# Mutating a nanobody against the protease Prp

The target was the ribosomal processing cysteine protease Prp from Eubacteriales.

Target sequence: MIEVSVQKDSISVIGHAGYAPPGQDIVCSAVTTHVQALAASIDNLTDDTPDYTIAPGVFILKIKDLSEKSRTLVDSFFIGICGIVDAYSDYVRIV

Starting nanobody, numbered sequentially along the chain: EVQLVESGGGLVQAGGSLRLSCVASGITVEDSFLAWYRQPPGNERDWVATIVRKITHYADSVKGRFTVSRDNAKNTLYLQMNSLEPEDTATYYCWDFYEDIWGQGTLVTVSS

Predicted complex (target, then binder):
């Protein structure tokens, strides 16, 4: 199960989907792509330098003092995650 | 000075309907990342629904019964609750993600 949460000053994506074995888990791959695209988009499309924690099964983004450009990218990220939750609700959920 | 003020809570019988309002100041609801949460008596806050731009997303427990909408002219977020069940009894909060601001909550009691 992957849990997506919004907390004070942060957004987190924690866990593993368990949809398929590592290397074949399309749900984990989809979530990872959205996480990496968000981080890269903030770095390349904005002047913000927010704190990230990225490790196996963990993504945490500190959202304090984000620009409007970065907030748009975070909005886009959540829209994409909601699509994955709708398709794979047994493996990814918002908490 | 972002403020969110919920209203519209009350006592309703099972199967009934209720509309909650969240009036915002200091933000524009049209451009905001907003959510509804609820806290059942003696329990933790549970996510209910999120609205970001034109996208709404709902917890499985309320999907098909609850609808989020907004009135941009009144800068107000709504939660329409239909087919209410006793387990929907809770204090309902609206929340702004980027500002991390909660309203004071409005109590909904669903009697059987």
């Amino acid at each position: 199960m992957i849990e997506v949460s919004v907390q004070k000053d942060s957004i987190s994506v924690i866990g593993h989907a368990g949809y398929a074995p590592p290397g074949q888990d399309i749900v984990c791959s989809a979530v990872t792509t959205h996480v990496q695209a968000l981080a890269a988009s903030i770095d390349n499309l904005t002047d913000d330098t927010p704190d990230y924690t990225i490790a196996p099964g963990v993504f945490i983004l500190k959202i304090k003092d984000l620009s409007e450009k970065s907030r748009t990218l975070v909005d886009s990220f959540f829209i994409g995650i909601c699509g994955i939750v709708d398709a794979y609700s047994d493996y990814v959920r918002i908490v | 000075e972002v403020q969110l003020v919920e209203s519209g809570g009350g006592l309703v019988q099972a199967g009934g309907s209720l509309r909650l309002s969240c009036v915002a100041s200091g933000i524009t609801v049209e451009d905001s990342f907003l959510a509804w949460y609820r806290q059942p008596p003696g329990n933790e806050r549970d996510w209910v629904a999120t609205i970001v731009r034109k996208i709404t997303h709902y917890a499985d427990s309320v999907k098909g019964r609850f609808t989020v909408s907004r009135d941009n002219a009144k800068n107000t977020l709504y939660l329409q609750m239909n087919s209410l069940e006793p387990e929907d009894t809770a204090t309902y909060y609206c929340w702004d993600f980027y500002e991390d601001i909660w309203g004071q909550g409005t109590l909904v009691t669903v009697s059987s």

All structures and outcomes here came from a prediction model, and real binding may differ.

1. The first variant combined p.Phe33His in CDR1 with p.Asp100Ser in CDR3 and scored above the starting nanobody. His33 kept the contact with target Phe78 and added a hydrogen bond to target Asp75, which lost its salt bridge to binder Arg53. Whereas Asp100 had only rested against target Lys8, Ser100 hydrogen-bonded to that residue's backbone and to neighbouring Asp9. Either mutation could have supplied the gain, and both were carried forward in the new incumbent.

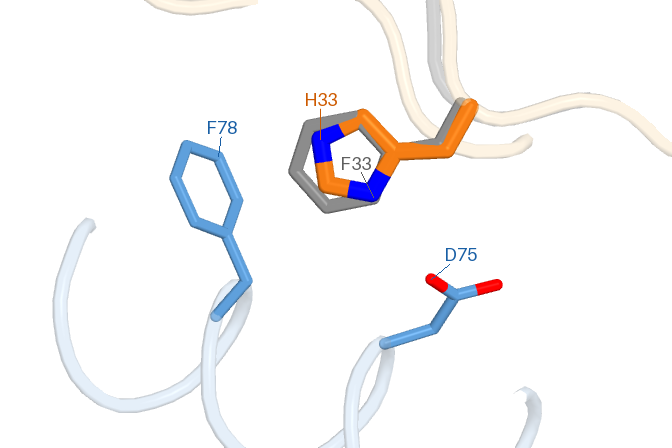
The p.Phe33His site beside target Asp75 and Phe78, with the old side chain gray, the new one orange and target residues blue. Each close-up shows one of several predicted models, with close polar atoms joined by dashes; only those that persist from model to model count as bonds in the text.

2. Pairing p.Thr50Asp in CDR2 with p.Ser100Thr left predicted binding about unchanged, so the incumbent stayed. Asp50 touched target Phe78 as threonine had. Thr100 lay against target Asp9 without serine's hydrogen bonds, and binder His57 lost its bond to target Asp86. New packing of binder Phe97 and Tyr98 against target Phe78 and Ile63, respectively, may have compensated.

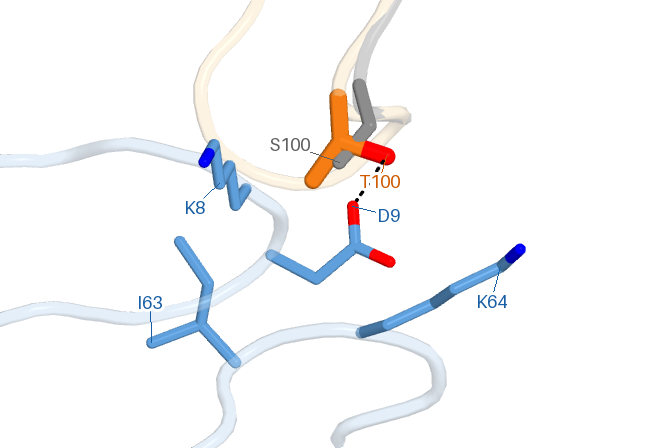
The p.Ser100Thr site with target Lys8, Asp9, Ile63 and Lys64.

3. The CDR3 mutation p.Tyr98Asp scored far below the incumbent. Tyr98 had lain against target Leu66, Arg71, Val74 and Asp75, hydrogen-bonding to Asp75 and the Arg71 backbone. The mutant could not be placed reliably on the target, so its contacts were unknown. Plausibly, aspartate both removed the ring's packing surface and brought a negative charge near target Asp75.

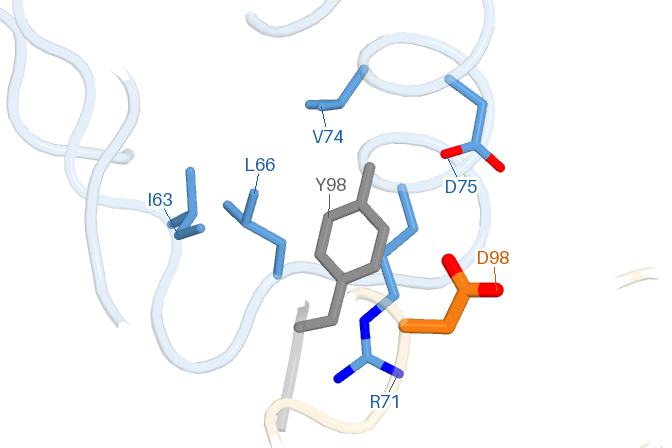
The p.Tyr98Asp site with target Ile63, Leu66, Arg71, Val74 and Asp75.

4. Together, p.Ile55Arg in CDR2 and p.Phe97Arg in CDR3 were predicted to impair binding. Arg55 retained the contact with target Ile79, reached Cys82 and formed a salt bridge with Asp86. Arg97 bonded to the backbone of target Gln7 and still touched Ile63, but gave up phenylalanine's contacts with Val6, Ile11 and Val74. A charge in that hydrophobic patch may have outweighed the new polar contacts, although neither mutation was tested alone.

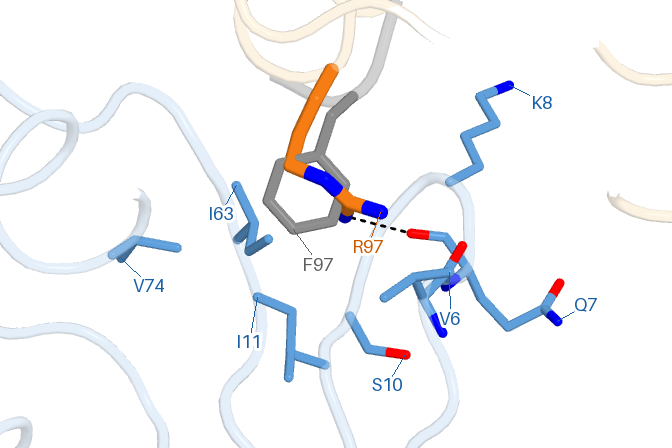
The p.Phe97Arg site with target Val6, Gln7, Lys8, Ser10, Ile11, Ile63 and Val74.

5. Combining p.His57Tyr in CDR2 with p.Tyr98Thr gave a predicted loss. His57 had touched target Cys82, Val85 and Ile94 and bonded to Asp86, whereas Tyr57 met only Cys82 and Gly83. Thr98 kept just a contact with target Arg71, without tyrosine's hydrogen bonds. Given variant 3, losing Tyr98 was a likely cause, but Tyr57 could have contributed.

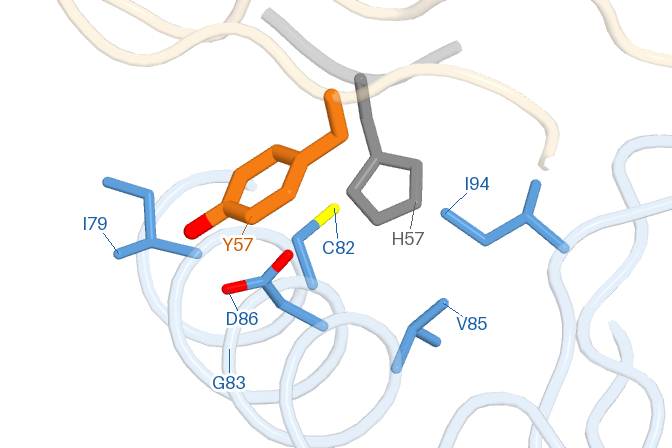
The p.His57Tyr site with target Ile79, Cys82, Gly83, Val85, Asp86 and Ile94.

6. On its own, p.His33Ile scored below the incumbent. Isoleucine preserved the packing against target Phe78 but could not replace histidine's hydrogen bond to Asp75. Binder Arg53 regained its salt bridge to that aspartate without rescuing the variant. This suggested that position 33 was better served by a side chain able both to pack and to donate a hydrogen bond.

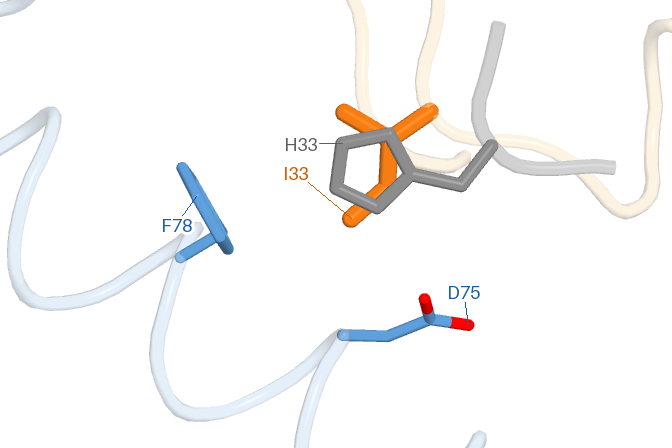
The p.His33Ile site with target Asp75 and Phe78.

7. With p.Val52Leu in CDR2, the nanobody scored about level with the incumbent, which was retained. Valine had touched target Asp75 and Phe78, while leucine touched Asp75 and Ile79. The longer side chain apparently traded one hydrophobic neighbour on the helix for another of similar value.

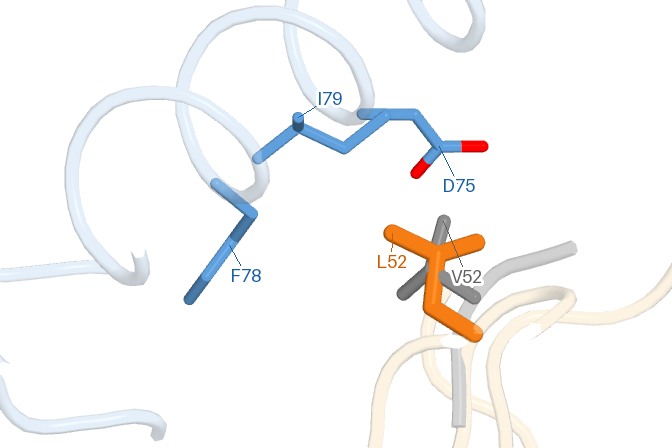
The p.Val52Leu site with target Asp75, Phe78 and Ile79.

8. The mutation p.Phe97Ile was predicted to improve binding and joined the incumbent. Phenylalanine had contacted target Val6, Ile11, Ile63 and Val74. Isoleucine kept Val6 and picked up Phe78, while binder Tyr98 gained a contact with target Ile63. The smaller, branched side chain may have fitted better between the target's strand and helix, even though it reached less of the patch.

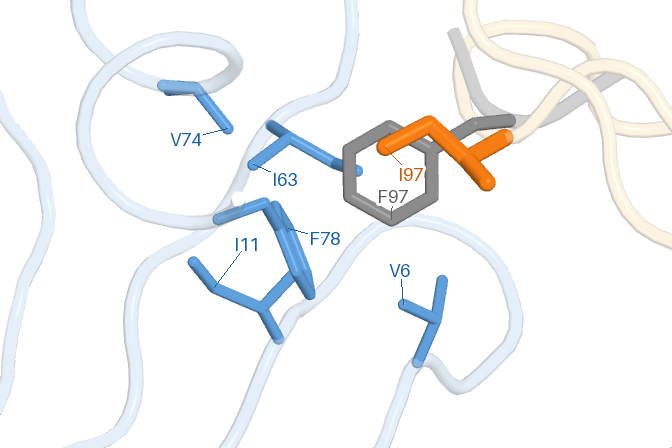
The p.Phe97Ile site with target Val6, Ile11, Ile63, Val74 and Phe78.

9. The reversion p.His33Phe produced a large predicted loss. Phenylalanine sat against target Asp75 and Phe78, but the hydrogen bond to Asp75 disappeared, as did the contact between binder Tyr98 and target Ile63. This isolated the value of His33 in the current background. As in variant 6, a nonpolar side chain seemed a poor partner for the target's carboxylate.

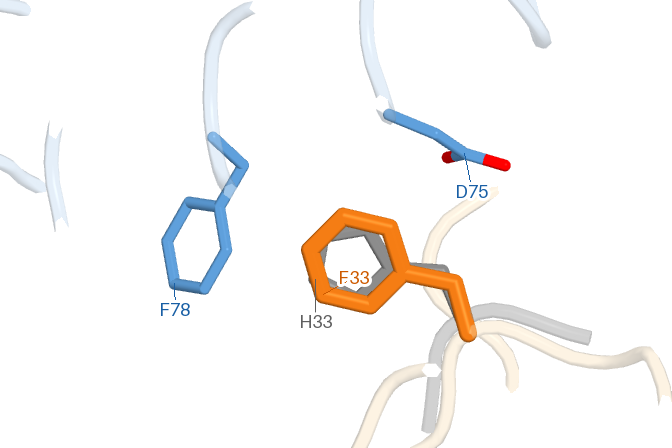
The p.His33Phe site with target Asp75 and Phe78.

10. A variant carrying p.Val52Thr and p.Ile55Leu scored below the incumbent. Thr52 lost valine's contact with target Asp75 and found no stable replacement, while Leu55 touched target Ile79 just as isoleucine had. The contacts pointed toward the more polar residue at position 52, though the altered shape at 55 could not be excluded.

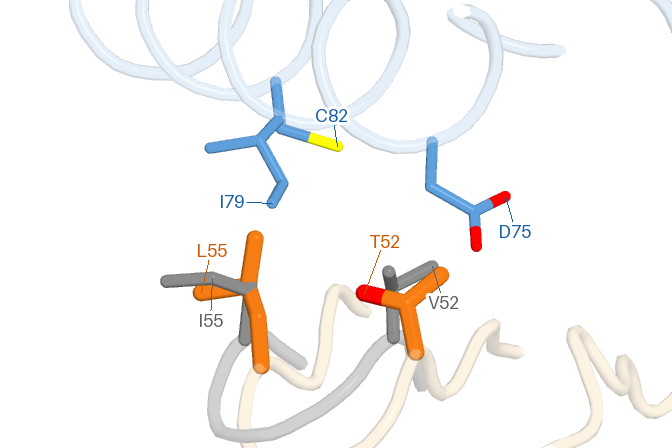
The p.Val52Thr and p.Ile55Leu sites with target Asp75, Ile79 and Cys82.

11. Tried again, now alongside Ile97, p.Val52Leu made no appreciable difference to predicted binding and was not kept. Leucine held valine's contact with target Asp75 and added Ile79, and binder Tyr37 gained a hydrogen bond to the backbone of target Val6. Extra contacts did not in themselves bring a gain.

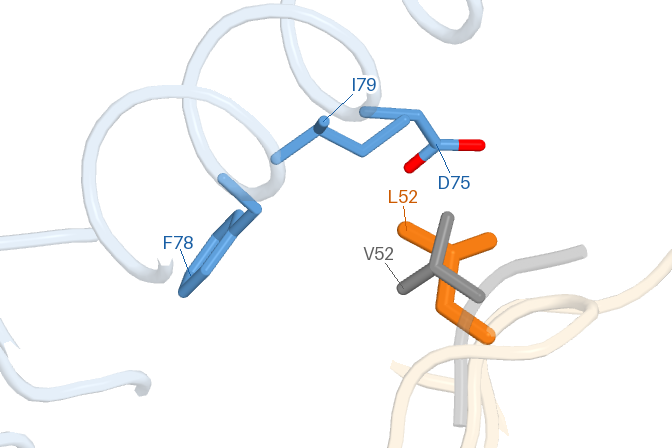
The p.Val52Leu site with target Asp75, Phe78 and Ile79.

12. The p.His57Val variant scored roughly even with the incumbent and did not replace it. Valine maintained the packing against target Cys82 and Ile94 but lost the Val85 contact and the hydrogen bond to Asp86. That bond therefore looked dispensable, perhaps because water could satisfy the aspartate equally well.

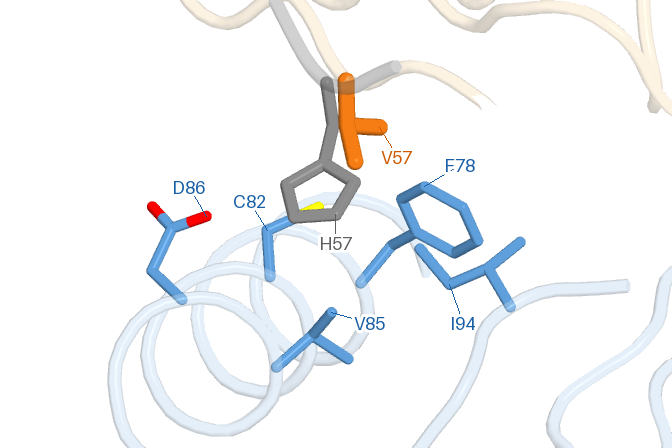
The p.His57Val site with target Phe78, Cys82, Val85, Asp86 and Ile94.

13. Introducing p.Ile55Trp with p.Ile97Trp was predicted to impair binding. Trp55 spread from target Ile79 onto Phe78 and Cys82, and Trp97 added target Ile11 and Ile63 to the existing Val6 and Phe78 contacts. Meanwhile, binder Trp47 and His57 lost touch with target Val95 and Val85, respectively. The bulky rings may have disturbed how the nanobody sat, but their effects could not be separated.

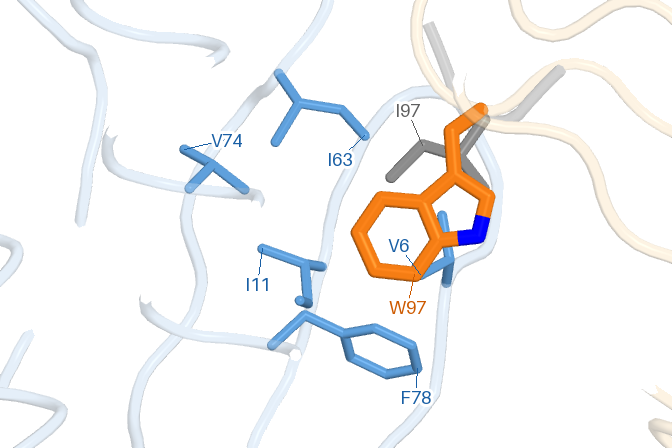
The p.Ile97Trp site with target Val6, Ile11, Ile63, Val74 and Phe78.

14. The mutation p.His57Gln brought a predicted gain and was carried forward. Like histidine, glutamine touched target Cys82 and Ile94 and bonded to Asp86, although it missed Val85. Elsewhere, binder Tyr37 bonded to the backbone of target Val6, and binder Thr50 regained target Phe78. The local contacts did not explain the gain, though a flexible amide may have let the surrounding interface settle better.

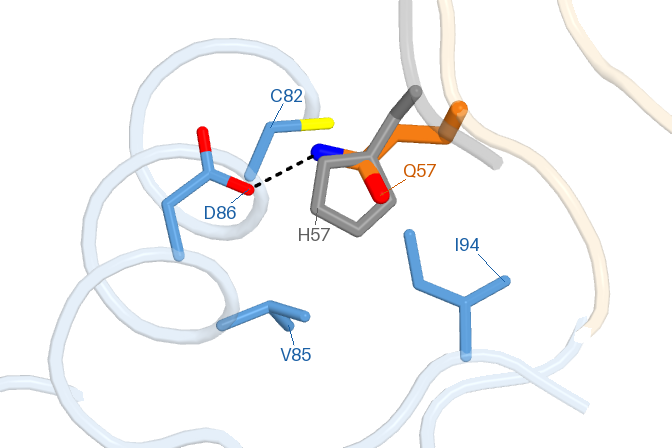
The p.His57Gln site with target Cys82, Val85, Asp86 and Ile94.

15. The CDR2 pair p.Arg53Lys and p.Thr56Ile was essentially neutral for predicted binding, leaving the incumbent in place. Neither position engaged the target consistently before or after mutation, which probably explained the indifference.

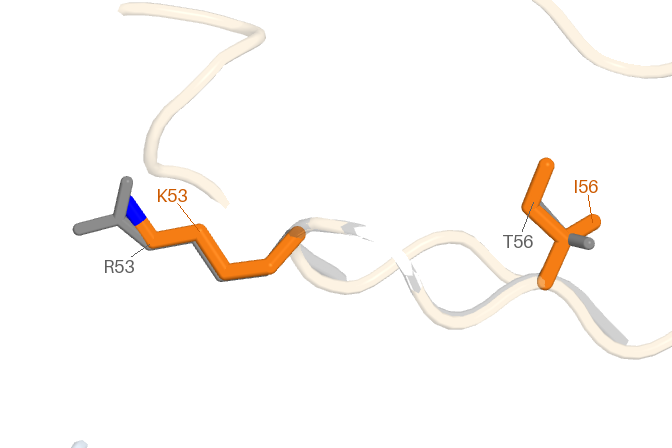
The p.Arg53Lys and p.Thr56Ile sites, with no target residue near enough to draw.

16. With p.Ile97Asp, the nanobody scored far below the incumbent. Ile97 had been resting against target Val6 and Ile63, and the aspartate variant yielded no dependable binding geometry. Burying a carboxylate among those aliphatic side chains would be costly, a reading consistent with the loss in the variant carrying Arg97.

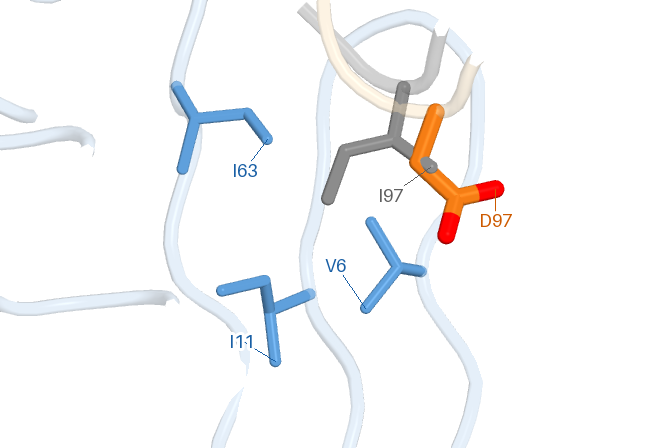
The p.Ile97Asp site with target Val6, Ile11 and Ile63.

The best design overall was variant 14, carrying p.Phe33His, p.His57Gln, p.Phe97Ile and p.Asp100Ser. It scored far above the starting nanobody, and its interface was predicted with moderate confidence.

Final sequence: EVQLVESGGGLVQAGGSLRLSCVASGITVEDSHLAWYRQPPGNERDWVATIVRKITQYADSVKGRFTVSRDNAKNTLYLQMNSLEPEDTATYYCWDIYESIWGQGTLVTVSS

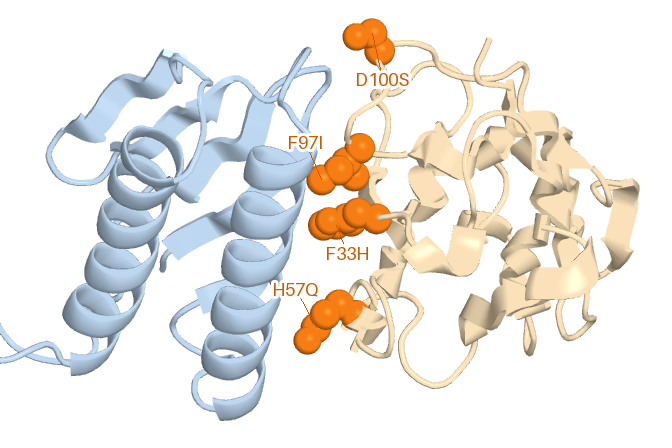
The final complex, with the target pale blue, the binder pale orange and side chains that differ from the start as orange spheres.

The predictions favored a binder that covered the target's hydrophobic surface around Val6, Ile63 and Phe78 while supplying hydrogen bonds to Asp75. Binder positions 33, 97 and 98 mattered most clearly. His33 and Tyr98 each combined ring packing with a bond to that aspartate, and position 97 did best with a compact hydrophobic side chain, isoleucine. Glutamine was preferred at binder position 57, against target Cys82, Asp86 and Ile94, although valine matched histidine there. Binder Ser100 offered a small polar partner for target Lys8 and Asp9, but its benefit was never isolated.

On the binder, the predictions argued most strongly against aspartate at 97 or 98 and phenylalanine at 33, with isoleucine at 33 also unfavorable. Arginine or tryptophan at 55 and 97, and threonine at 52 or 98, appeared only in losing pairs and so warranted more tentative caution. Position 52 accepted valine or leucine about equally, and the changes at 53 and 56 offered no predicted advantage.